A phenylalanine in a loop near the N-terminus marks this site on the bacterial DNA mismatch repair protein MutS, and the starting nanobody gathered its CDR2 side chains around that ring. All structures and changes in binding described here were predicted by computer, and none was measured in a laboratory.

Target sequence: MMNNIAKFLINGTLDLHTFHPSDVKALVPDYLIECKKIGIYDVRIIHGKGTGVLRGIVHSVLSELSYVAHFQLAGESEGAWGATLVTLKRIASP

Starting nanobody: QVQLQESGGGLVQAGGSLRLSCAASGSISSIYSMGWYRQAPGKQREFVAISYGSFKFYAGSVKGRFTISRDNAKNTVYLQMNSLEPEDTAVYYCNVVTTTNDYWGQGTQVTVSA

Predicted starting complex, target first:
Amino acid sequence: MMNNIAKFLINGTLDLHTFHPSDVKALVPDYLIECKKIGIYDVRIIHGKGTGVLRGIVHSVLSELSYVAHFQLAGESEGAWGATLVTLKRIASP
Amino acid sequence: QVQLQESGGGLVQAGGSLRLSCAASGSISSIYSMGWYRQAPGKQREFVAISYGSFKFYAGSVKGRFTISRDNAKNTVYLQMNSLEPEDTAVYYCNVVTTTNDYWGQGTQVTVSA
Repeated sequence: MMNNIAKFLINGTLDLHTFHPSDVKALVPDYLIECKKIGIYDVRIIHGKGTGVLRGIVHSVLSELSYVAHFQLAGESEGAWGATLVTLKRIASP
Repeated sequence: QVQLQESGGGLVQAGGSLRLSCAASGSISSIYSMGWYRQAPGKQREFVAISYGSFKFYAGSVKGRFTISRDNAKNTVYLQMNSLEPEDTAVYYCNVVTTTNDYWGQGTQVTVSA
């Protein structure tokens, strides 16, 4: 059961429950870029178990991002079915 | 610990502008994000805008019309609302997030008449 309003932090966990689905396509890439800038390469995106619409949007977006190495639905201990685990490409920079 | 004082709401005609302010006081050295949410009667509270460091993000419905800004010296977040529409009518809530807690203002009413 999701909380009412989740805290927003650039800390590797993005909870989408208070965002309109139409905003998710823009939010997810921007959040991941901010995470990468501060050295966070393993990100959890919480989209809920509900209808699966938000999950579908998230997976569609992730599949198009060149800086995403892979993603998968979370296991039971990691927010199963209600979250997607994202691994970002680790490209060395100066 | 953190107290929030919101101001700047009111009644305005469509096409008009308002500037909301939210000043944080108390144990403020650990504030990470400041943002705005709104709730119209009978609807769920919805995201409007967030500021986290240099990162800013807007709901699609307000992007281009609303601008979030922060004065870190005053621990104050602002929402400049231009080109207001009747659909923007809502109670606007300030949200402040630290590593351990989040805080909410009491809300300020914005009413946009046709």

Numbering is sequential along each chain, with no antibody scheme. The target offered a loop running through Ile5, Lys7, Phe8, Leu9 and Ile10, and a helical surface bearing Asp23, Ala26, Leu27, Asp30 and Glu34. Every replacement was made in the nanobody, on the best design so far.

I31L left predicted affinity essentially unchanged. Neither side chain at this CDR1 position kept steady contact with the target, so swapping isomers probably mattered little. The starting design was retained.

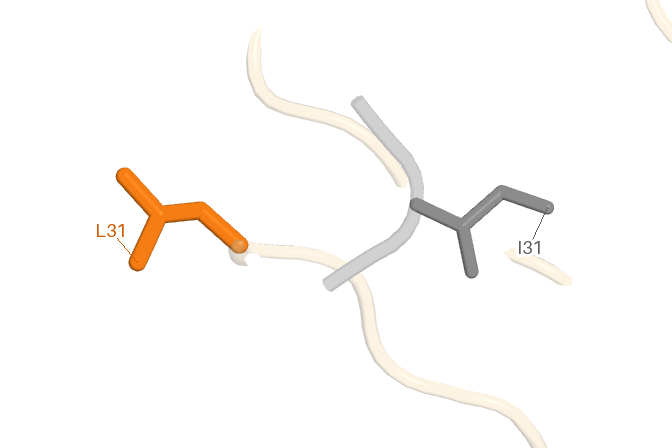
I31L, with no target residue near enough to draw; close-ups show old side chains in gray, new ones in orange and target residues in blue. These views use one predicted model apiece and draw its polar contacts as dashes; the text counts only contacts that most of the models share.

With D102E, predicted affinity was lower. Asp102 in CDR3 had rested against the target's Lys7, but the glutamate design could not be placed reliably. Since both side chains are acidic, charge alone seems insufficient here.

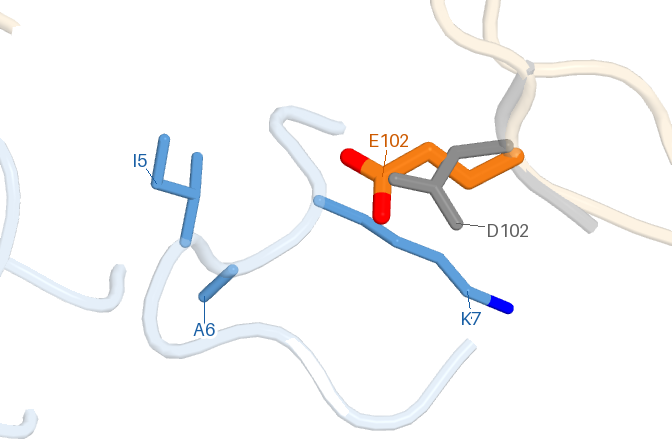
D102E beside target Ile5, Ala6 and Lys7.

K56R+D102W was predicted to bind more tightly and became the best design so far. CDR2 position 56 had no lasting contact before or after, while Trp102 kept the contact with target Lys7, whose long aliphatic stem can suit a broad ring. The nanobody's Tyr37 and Trp104 shifted from target Ile5 to Ala6, and its Asn95 hydrogen-bonded to the Ala6 backbone. Neither replacement was tested alone.

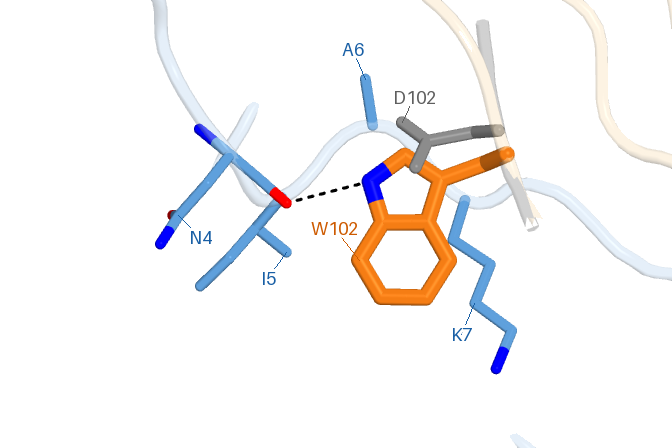
D102W with target Asn4 through Lys7.

S33G sharply decreased predicted affinity. Ser33 in CDR1 had hydrogen-bonded to the backbone of target Phe8, and the glycine design had no dependable binding pose. Losing the hydroxyl may have removed an anchor.

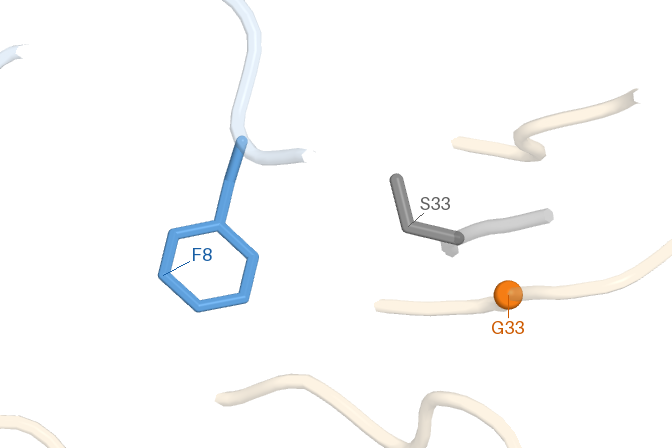
S33G next to target Phe8.

Predicted affinity was far lower for Y52L+W102N. Tyr52 in CDR2 had covered target Phe8, Leu9 and Ile10, and Trp102 had lain on Lys7. With both rings gone, the complex was too uncertain to show which loss mattered more.

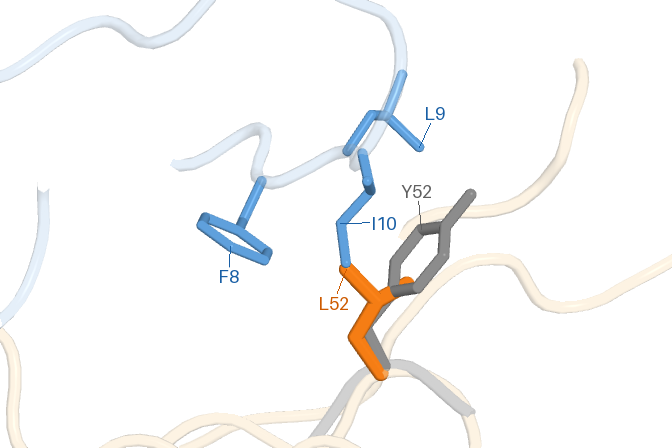
Y52L overlaid near target Phe8, Leu9 and Ile10.

Y58I increased predicted affinity and was carried forward. Neither residue at this CDR2 position consistently touched the target, so any effect was presumably indirect. The nanobody's Tyr37 and Trp104 returned from target Ala6 to Ile5, Trp102 reached Ala6, and the Asn95 hydrogen bond disappeared.

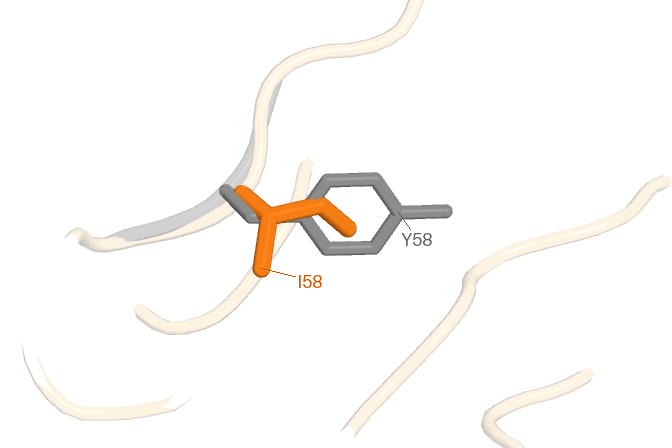
Y58I, with no target residue within drawing range.

The F57I design was predicted to bind much more weakly. Phe57 in CDR2 had lain across Asp23, Ala26 and Leu27 of the target helix. The nanobody now docked differently, with Ile57 against target Ala74 and Leu85, suggesting that a small branched chain could not stand in for the flat ring.

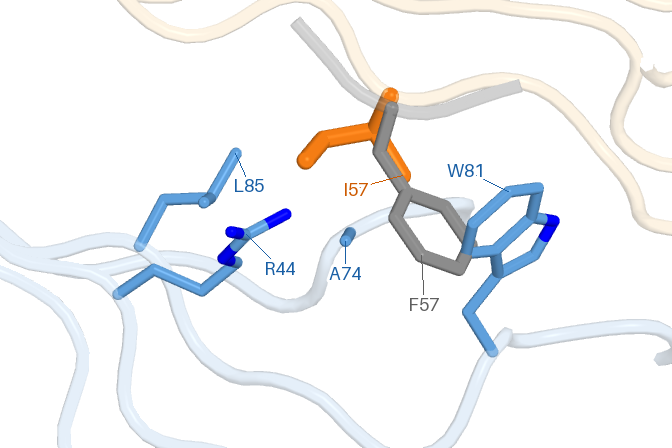
F57I among target Arg44, Ala74, Trp81 and Leu85.

F55R also brought a large decrease in predicted affinity. Phe55 in CDR2 had bridged the target's loop, at Phe8 and Ile10, and its helix, at Asp30 and Glu34. Arginine might seem a match for those acids, yet no credible pose emerged, perhaps because the hydrophobic half of the patch needs a nonpolar partner.

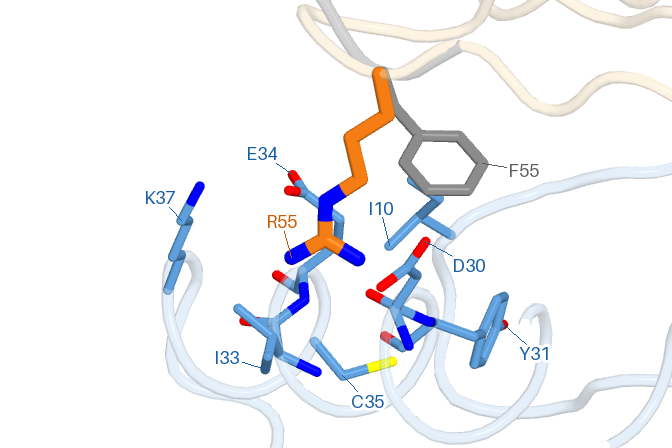
F55R overlaid near target Ile10, Asp30, Tyr31 and Glu34.

For Y32W+F57W, predicted affinity was much lower. Trp57 kept the helix contacts and added a hydrogen bond to target Asp30. In CDR1, however, Trp32 only grazed target Leu9, on which Tyr32 had rested, and the nanobody's Tyr37 left target Ile5. An extra hydrogen bond did not ensure a gain.

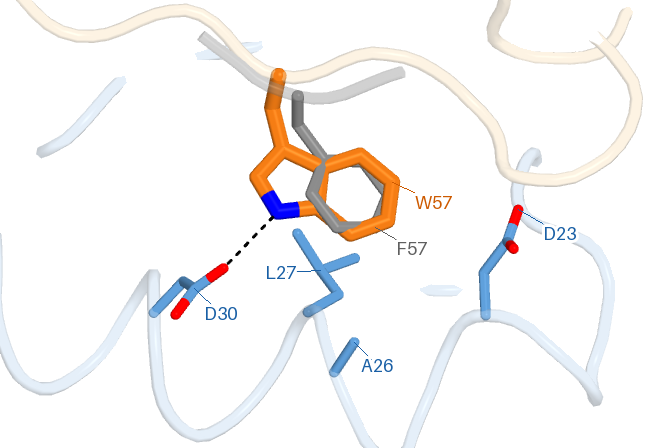
F57W against target Asp23, Ala26, Leu27 and Asp30.

Y32I alone decreased predicted affinity greatly. Ile32 still met target Leu9, and the nanobody's Phe47 and Tyr52 gained hydrogen bonds to the target backbone. Yet its Tyr37 and Trp102 lost Ile5, and Val97 lost Lys7. Tyrosine may help seat the nanobody along the whole loop.

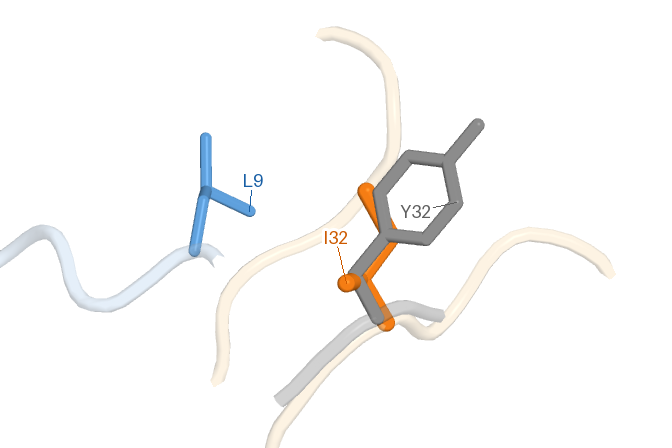
Y32I beside target Leu9.

Y32F+W102L was predicted to bind far more weakly. Phe32 stayed on target Leu9, but Leu102 reached only Lys7, where tryptophan had spanned Ile5, Ala6 and Lys7. The nanobody's Thr100 gained a backbone hydrogen bond to Lys7. The reduced coverage, the missing tyrosine hydroxyl or both could be responsible.

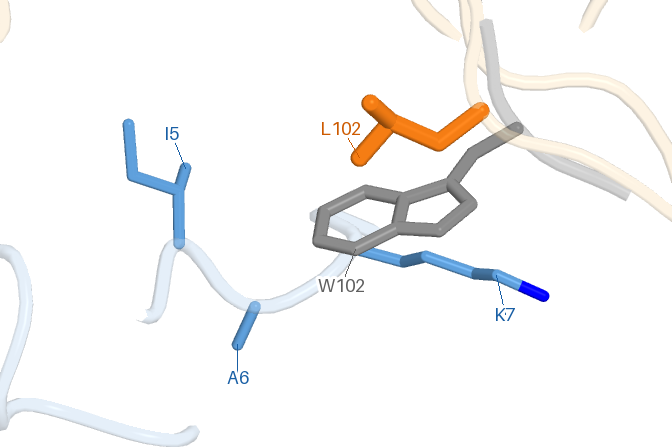
W102L alongside target Ile5, Ala6 and Lys7.

With S29T+Y52Q, predicted affinity was higher, making this the best design so far. CDR1 position 29 remained without steady contact. Gln52 gave up tyrosine's packing on target Phe8 and Leu9 but stayed against Ile10 and hydrogen-bonded to its backbone, as an amide can and the earlier leucine could not. Framework Gln44 and Arg45 also engaged target Asn4, and Arg45 reached Met2. The share due to each replacement is unknown.

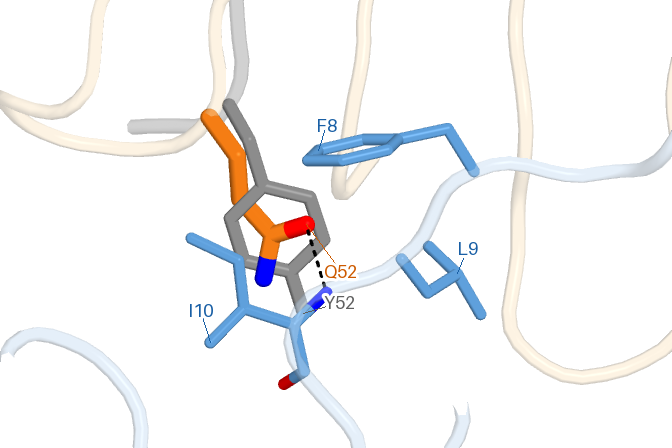
Y52Q with target Phe8, Leu9 and Ile10.

Predicted affinity decreased steeply with I50V+F57L. Ile50 in CDR2 had pressed against target Phe8, and Phe57 against the helix. Shrinking both probably loosened the fit, and the nanobody's position became uncertain.

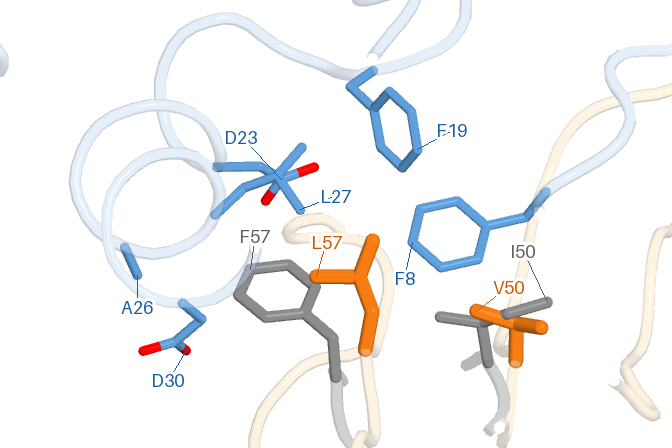
I50V+F57L near target Phe8, Phe19, Asp23 and Leu27.

F55L+F57L gave much lower predicted affinity too. The rings that had covered target Phe8, Ile10 and the helix were gone, and no trustworthy pose remained. Leucine is hydrophobic, so ring size and flatness seem to count at one or both positions.

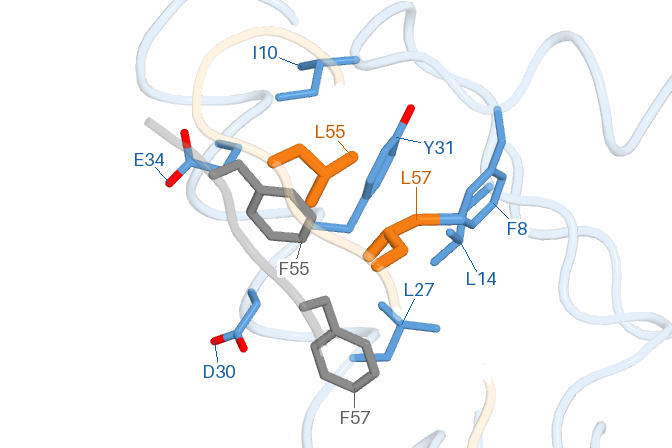
F55L+F57L near target Phe8, Ile10, Leu27 and Asp30.

The Y32D+S33V design was predicted to bind much more weakly. Both new residues touched target Leu9, but aspartate is a poor partner for leucine, and valine's side chain cannot make serine's hydrogen bond to the Phe8 backbone. The nanobody's Val97 also lost Leu9, and Gln44 and Arg45 released Asn4.

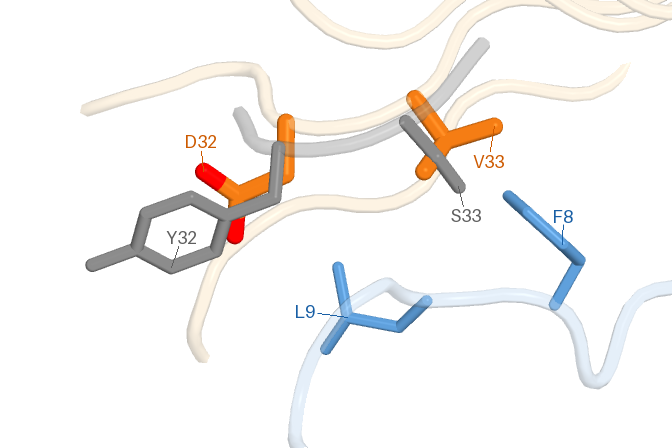
Y32D+S33V beside target Phe8 and Leu9.

S33N+F55Y caused a large decrease in predicted affinity. Asn33 preserved the bond to the target's Phe8 backbone, while Tyr55 hydrogen-bonded to Asp30 but lost Ile10. The nanobody's Tyr37 traded target Ile5 for a bond to the Phe8 backbone, and the Asn4 contacts vanished. Even modest added bulk may have shifted the fit.

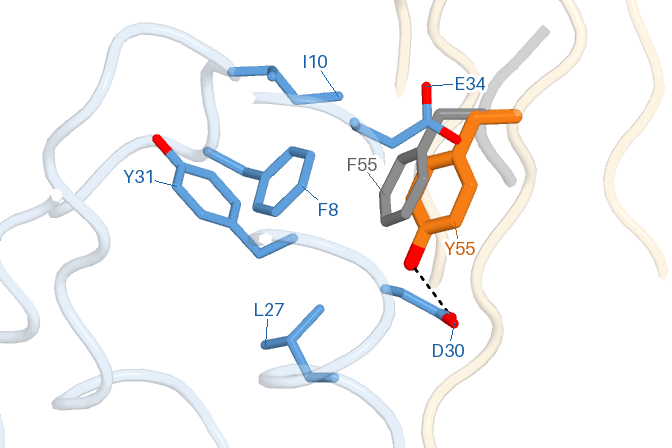
F55Y among target Phe8, Ile10, Asp30 and Glu34.

Under S33D+I50L, predicted affinity was far lower. Both original residues had contacted target Phe8, and this design found no settled pose. Charged aspartate usually cannot donate a hydrogen bond as serine can, and leucine branches differently from isoleucine, so either could have disturbed the fit.

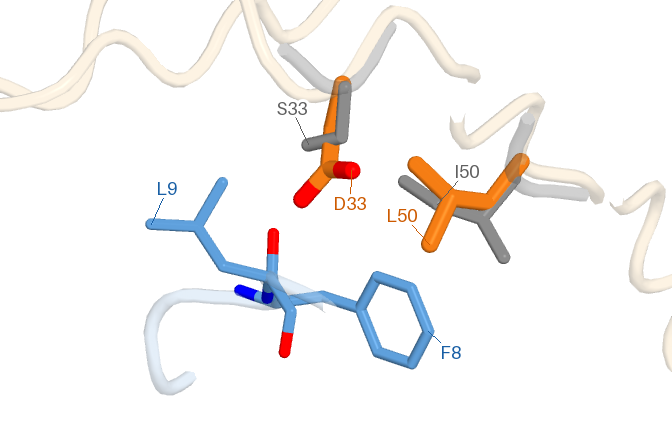
S33D+I50L overlaid near target Phe8 and Leu9.

F57L+N101W was predicted to bind far more weakly. Asn101 in CDR3 had only brushed target Lys7, whereas Phe57 had covered the helix, and the new design could not be docked with confidence. The earlier decreases make the missing ring the likelier cause, though Trp101 may have contributed.

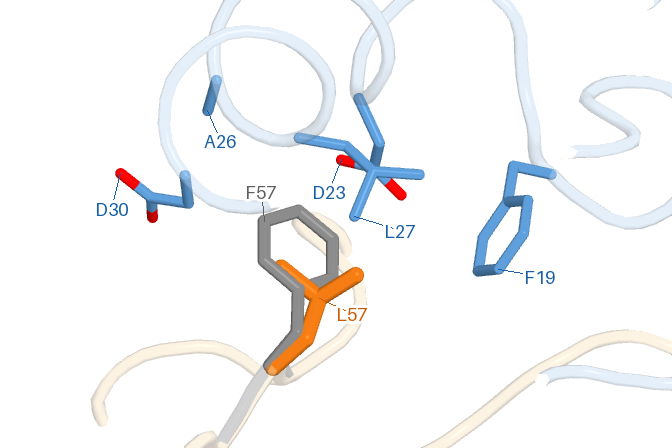
F57L overlaid near target Phe19, Asp23, Ala26 and Leu27.

The best design overall carried S29T+Y52Q+K56R+Y58I+D102W. Its predicted affinity was much higher than that of the starting nanobody, and its interface was modelled with confidence.

Final nanobody: QVQLQESGGGLVQAGGSLRLSCAASGSITSIYSMGWYRQAPGKQREFVAISQGSFRFIAGSVKGRFTISRDNAKNTVYLQMNSLEPEDTAVYYCNVVTTTNWYWGQGTQVTVSA

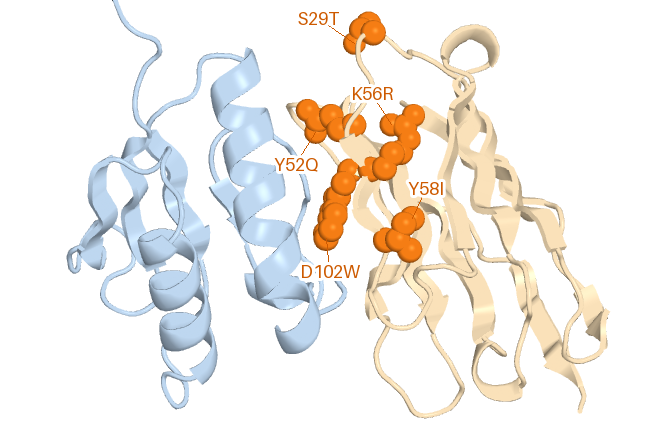
The final complex, with the target in pale blue, the nanobody in pale orange and the changed side chains as orange spheres.

The predictions favored a binder that held the target's loop and helix together. Around target Phe8, they preferred a small hydrogen-bond donor, Ser33, with nonpolar Ile50 and Phe55, the latter bridging to the helix. Phe57 supplied a flat ring over target Ala26 and Leu27, and Tyr32 covered Leu9. The best design also had an amide, Gln52, at the target's Ile10 backbone and a broad ring, Trp102, over Ile5 to Lys7, although each arrived with a second replacement. Framework Tyr37, Gln44, Arg45 and Trp104 held the target's N-terminal stretch, and Phe47 met Phe19.

The predictions disfavored aliphatic side chains at binder position 57, arginine at 55, and every design that altered Tyr32, Ser33 or Ile50, though many of those changes were paired. Designs that gained a hydrogen bond to target Asp30 while losing packing on the loop also had lower predicted affinity.